The target is a PaaI family thioesterase.

Target sequence: MSNRSLTGQIDFDVTGVNAQEARGEMPVGPGILNPFGTIHAGALVWFADVIATNLVLGGEQPQEDMDSFPVAVTLNAQLLKNRRDGVLSATARWLRKGRRISTVRTQVCDADGVMLLDLTSTHITARPA

Starting minibinder sequence: HVERYRFDAVHRADDGSDLRYVIDVVLRDDHVSITITAERGYPSFGALLFAFFQSPEAQERPAIPTVRAFARRQ

Backbone model:
Amino acid sequence: MSNRSLTGQIDFDVTGVNAQEARGEMPVGPGILNPFGTIHAGALVWFADVIATNLVLGGEQPQEDMDSFPVAVTLNAQLLKNRRDGVLSATARWLRKGRRISTVRTQVCDADGVMLLDLTSTHITARPA
Amino acid sequence: HVERYRFDAVHRADDGSDLRYVIDVVLRDDHVSITITAERGYPSFGALLFAFFQSPEAQERPAIPTVRAFARRQ
Repeated sequence: MSNRSLTGQIDFDVTGVNAQEARGEMPVGPGILNPFGTIHAGALVWFADVIATNLVLGGEQPQEDMDSFPVAVTLNAQLLKNRRDGVLSATARWLRKGRRISTVRTQVCDADGVMLLDLTSTHITARPA
Repeated sequence: HVERYRFDAVHRADDGSDLRYVIDVVLRDDHVSITITAERGYPSFGALLFAFFQSPEAQERPAIPTVRAFARRQ
């Protein structure tokens, strides 16, 4: 399995997936810090995106056949706060679970429950469990 | 107190095809909104955003320094 953490830069874990939610944890390490010592916006979005995708896939490996439907996919991120250290958690839940297309809300919080990122994403949906 | 930026970008996928996508950034006094819209589905839009913001092209764009400044307010 290719790891969800990128080659040497982003390292996080998917800690749980069930029918209602997916969860993950990402330690704040040097590979995701900008020159100011806070987290790159892209790393927050990437972490949340992976957790949301895991909810859609139910924890299964991604499928490679995506060409049958030219579907515009949109991802919107609200970057609210940042951190310099610690461990972040992400929780993804359905806003709409459609047969073909689903919308997921994923919130990234620090250990104190402060929300750093609120992500809404649209996914091509695998069949329900 | 509200600034809007739009970036048109192209990613060369592993199969050699091009994926065109748009990144919209809205800078507000108290938060940043980022929207990615693409022509077709792609396995990891988060990865595209992360790579884009680390690219030399993005480092030269006005919106990127402001996103970094927002991050400093912790």

All structures and binding outcomes here are computer predictions, not measurements.

## Mutant 1: R73L

What happens when R73L puts leucine in place of arginine in the binder's C-terminal loop?

Result: The change is predicted to be beneficial. R73 has no lasting contact with the target, whereas L73 rests against target L80 and K81, probably because leucine suits their nonpolar carbons. Nearby, binder F70 gains contact with target N82, and binder A71 replaces R72 against target F36. This mutant becomes the template, the best design so far, on which the next change is made and judged.

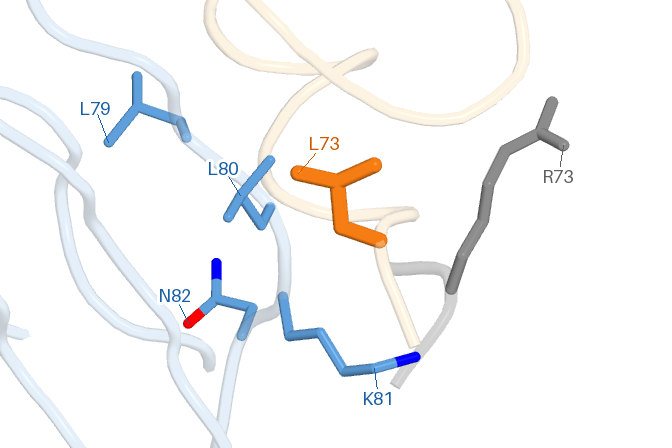
R73L beside target L79, L80, K81 and N82, with the old side chain gray, the new one orange and target residues blue. Dashes in these pictures mark polar contacts in a single prediction; some don't hold up in repeat predictions, and the text doesn't count them.

## Mutant 2: V67Q

How does the binder's second helix take V67Q, from a short nonpolar side chain to a longer polar one?

Result: The mutant is predicted to bind far better. V67 lies against target N34 and F36. Q67 keeps those contacts, reaches target H40, and hydrogen-bonds to N34, H40 and the backbone of A41. An amide can both donate and accept hydrogen bonds, which likely suits this polar site. The template now includes V67Q.

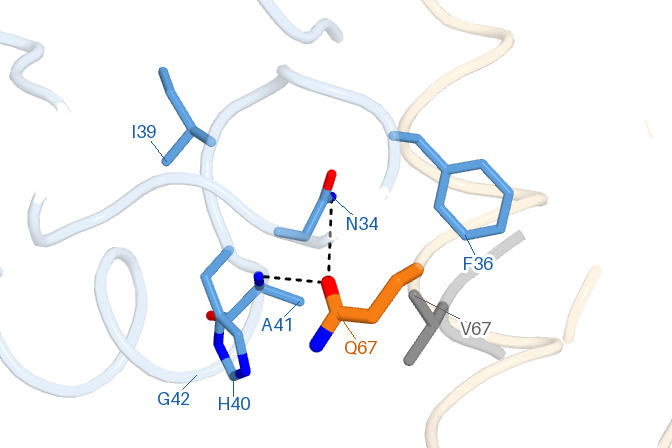
V67Q among target N34, F36, H40 and A41.

## Mutant 3: F45L

F45L trades an aromatic ring for a smaller, branched side chain in the binder's first helix. What follows?

Result: It ranks better. Both residues touch target A72, V73 and L75, and leucine adds T74, although a backbone hydrogen bond to target D49 is lost. Leucine may simply fit this target strand more closely. F45L is carried forward.

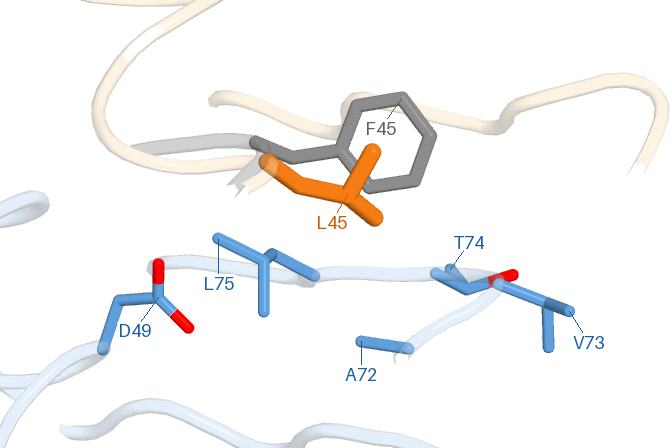
F45L with target D49 and A72 through L75.

## Mutant 4: Q74E

What does a negative charge on the binder's terminal side chain, Q74E, do?

Result: The change is predicted to be neutral. Q74 touches target T38, N82 and R84, with hydrogen bonds to K81 and R84. E74 keeps the N82 contact and forms a salt bridge with R84, which may just offset what is lost. The template keeps Q74.

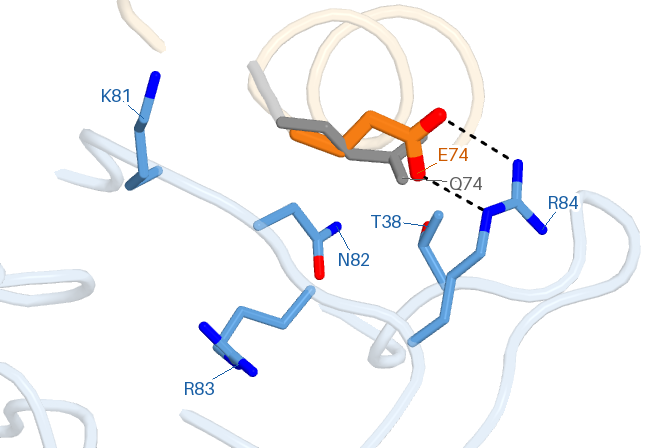
Q74E near target T38, K81, N82 and R84.

## Mutant 5: L45Q

Suppose L45Q makes binder position 45 polar. How does the design fare?

Result: This mutant is predicted to bind worse. Q45 hydrogen-bonds to the backbone of target A72 and V73 and, through its own backbone, to D49, but lacks leucine's contact with T74. The new bonds may not repay the cost of taking an amide out of water. L45 stays.

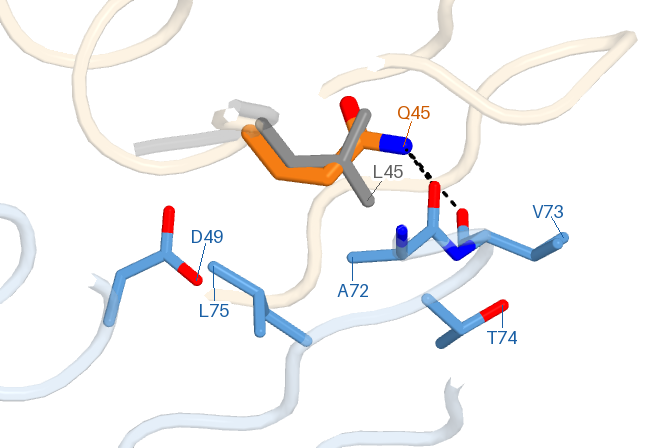
L45Q alongside target D49, A72, V73, T74 and L75.

## Mutant 6: F50L

What comes of removing another ring from the binder's first helix with F50L?

Result: The ranking is about the same. F50 sits against target H40, G42, A43 and W46, while L50 keeps G42 and W46 and picks up L6. Binder A47 loses target W46, and binder Q54 its hydrogen bond to target H40. This patch seems to accept more than one hydrophobic arrangement. The template retains F50.

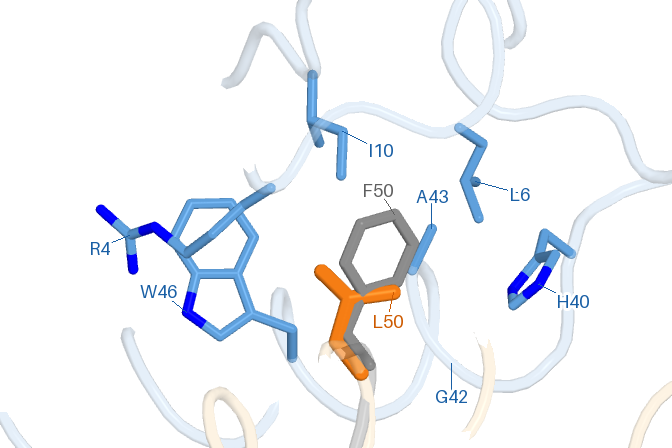
F50L with target L6, H40, G42, A43 and W46.

## Mutant 7: I36Y

How does the binder's third strand respond to the aromatic side chain of I36Y?

Result: The change is predicted to be strongly deleterious. The backbone hydrogen bond with target L75 survives, but isoleucine's packing against L75 is gone. Binder Q67 also loses its hydrogen bond to target N34, while binder T37 gains contact with target T74. Tyrosine may be too bulky here, disturbing the interface beyond its own site. I36 remains.

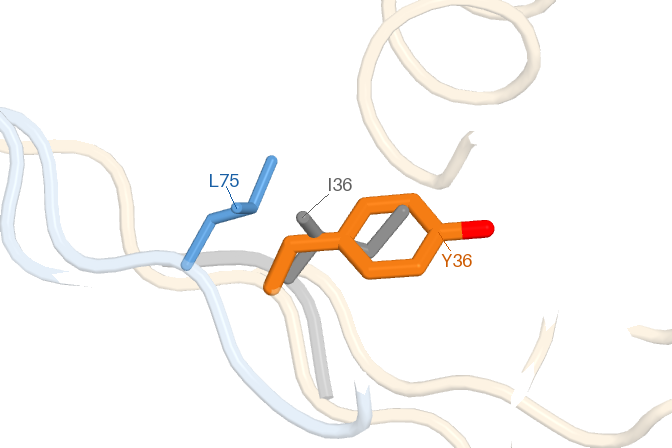
I36Y next to target L75.

## Mutant 8: T66V

T66V swaps a hydroxyl for a methyl group in the binder's second helix. What is the effect?

Result: Predicted binding is essentially unchanged. Threonine and valine are similar in shape and each only grazes target A41, so there is probably little to gain or lose. The change is not kept.

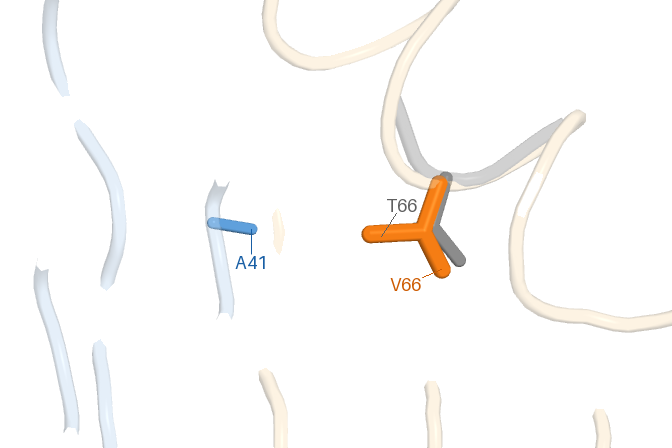
T66V near target A41.

## Mutant 9: E57Q

What happens when E57Q removes a negative charge from a binder loop?

Result: The mutant ranks about level with the template. Neither residue holds a contact with the target, which likely explains why the charge matters little. E57 stays.

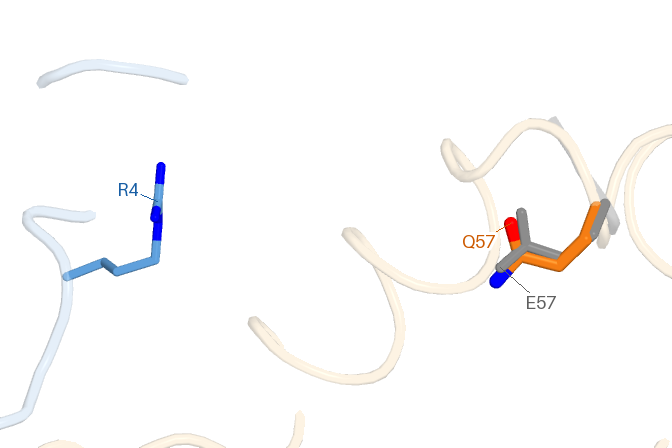
E57Q shown with target R4.

## Mutant 10: S33W

Where does S33W rank, with tryptophan replacing serine in the binder's third strand?

Result: It ranks about the same. S33 hydrogen-bonds to target Q78, whereas W33 lies across N76 and Q78 and bonds to N76. Binder T35 meanwhile exchanges its own hydrogen bond to target N76 for simple packing. The trades appear to cancel, and the template keeps S33.

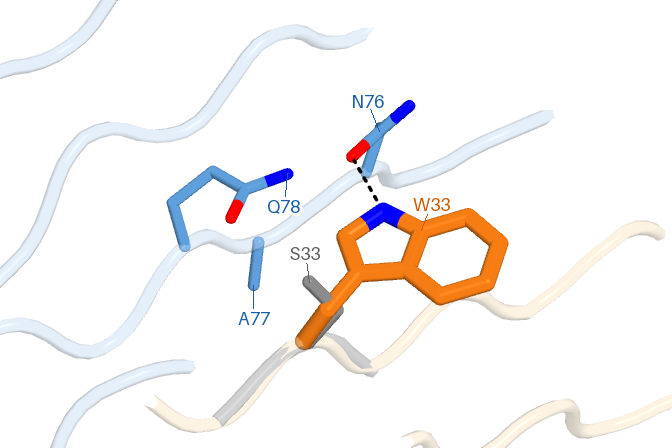
S33W beside target N76, A77 and Q78.

## Mutant 11: T35S

On the same binder strand, what does trimming a methyl group with T35S do?

Result: The prediction is neutral. T35 hydrogen-bonds to target N76, while S35 merely touches it. Together with S33W, this suggests that the threonine's bond contributes little. The template is unchanged.

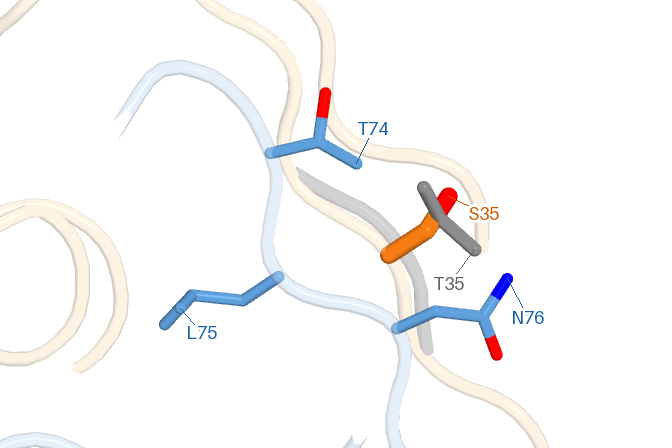
T35S with target T74, L75 and N76.

## Mutant 12: F50I

How does binder position 50 take F50I, whose side chain branches close to the backbone?

Result: The mutant is predicted to bind about as well as the template. Like leucine, I50 touches target L6, G42 and W46 and gives up H40 and A43. Binder I36, A47 and Q54 also lose interactions with target L75, W46 and H40, respectively. The contacts alone do not explain why these losses cost so little. F50 is retained.

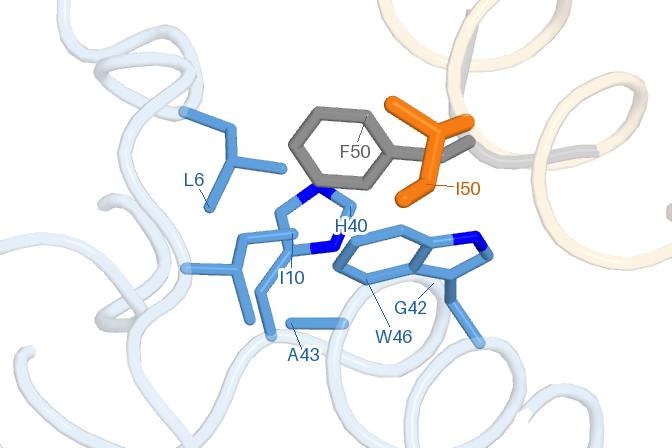
F50I among target L6, H40, G42, A43 and W46.

## Mutant 13: Q67I

What if Q67I places a hydrophobic side chain in the binder's second helix?

Result: It ranks far worse. I67 still touches target N34 and F36, but its side chain cannot make glutamine's hydrogen bonds to N34, H40 and A41, which is the likely cause. Binder Q54, I64 and A71 also lose interactions with target H40, F36 and T38, respectively, although binder F50 gains target I10. The template keeps Q67.

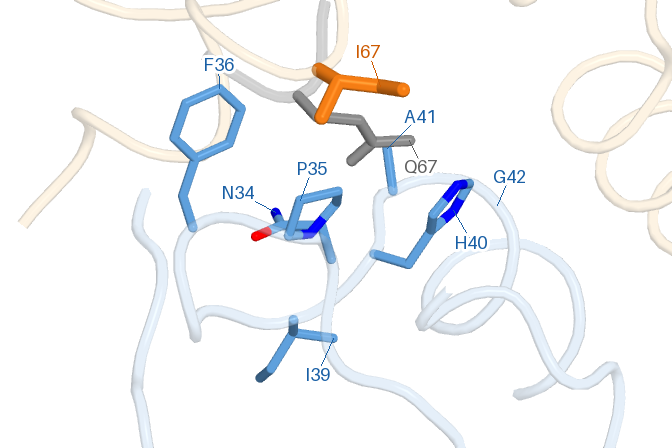
Q67I with target N34, F36, H40 and A41.

## Mutant 14: L45W

L45W brings tryptophan into the binder's first helix. How does it compare with leucine?

Result: The change is predicted to be deleterious. W45 makes hydrogen bonds with target D49 and A72 and still touches A72 and L75, but loses leucine's packing against V73 and T74. As with phenylalanine, a rigid ring may follow this surface less well. L45 remains.

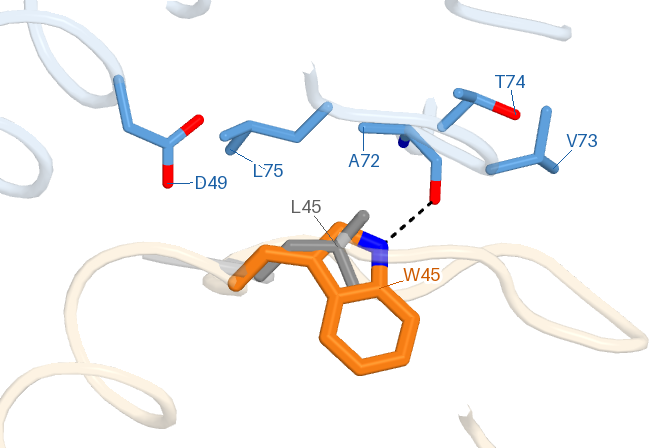
L45W beside target D49 and A72 through L75.

## Mutant 15: A47R

What does the long, positively charged side chain of A47R do in that same binder helix?

Result: It is predicted to be neutral. Alanine and arginine both lean on target W46, and the added length finds no new partner. The position appears to have room to spare, and A47 stays.

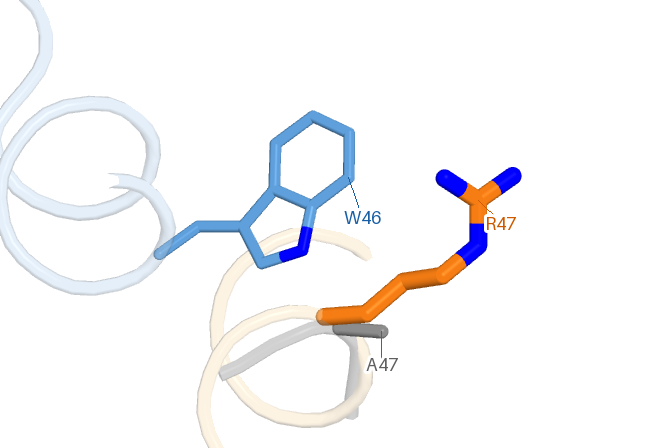
A47R next to target W46.

## Mutant 16: Q67V

With L45 now in the binder, what happens when Q67V restores the starting valine?

Result: The mutant is predicted to bind far worse. Glutamine's hydrogen bonds vanish, and this time V67 has no stable target contact. Binder F50 and F53 lose target H40, and binder I64 loses target F36. New hydrogen bonds from binder I36 and T37 to target T74, and contact between binder F70 and target H40, apparently do not compensate. Q67 is kept.

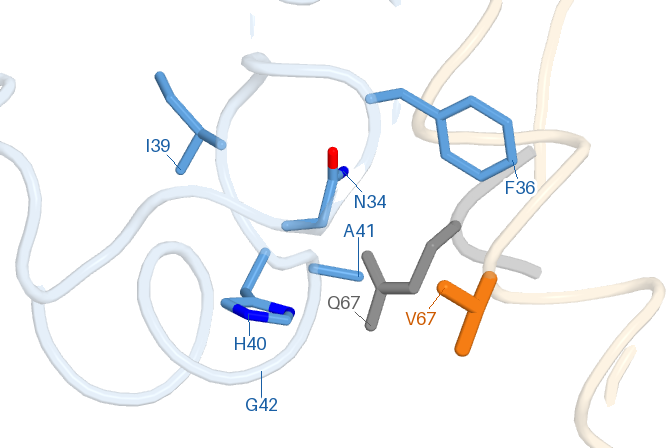
Q67V among target N34, F36, H40 and A41.

## What this target wants

The best design carries R73L+V67Q+F45L. It is predicted to bind far better than the start, and its interface is modelled with confidence.

Final sequence: HVERYRFDAVHRADDGSDLRYVIDVVLRDDHVSITITAERGYPSLGALLFAFFQSPEAQERPAIPTQRAFARLQ

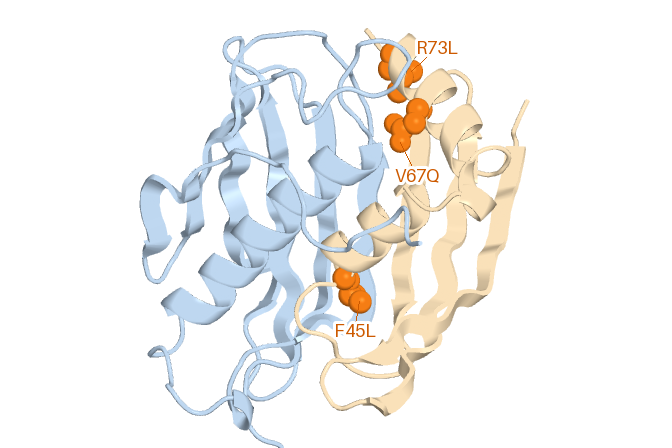
The final complex, with the target pale blue, the binder pale orange and the side chains of R73L+V67Q+F45L as orange spheres.

The predictions favor a binder strand whose backbone pairs, at V32, I34, I36 and A38, with target L79, A77, L75 and V73. Among side chains, they most strongly favor glutamine at binder position 67, bonding to target N34, H40 and A41, and isoleucine over tyrosine at binder position 36, against target L75. Leucine is preferred at binder position 45, along target A72 through L75, and at binder position 73, against target L80 and K81.

Binder position 50, facing target G42 and W46, accepts phenylalanine, leucine or isoleucine, and the changes tried at binder positions 33, 35, 47, 57, 66 and 74 make little predicted difference. The predictions disfavor valine or isoleucine at 67, tyrosine at 36, arginine at 73, and glutamine or the aromatics tried at 45, where close nonpolar packing seems to matter more than extra hydrogen bonds.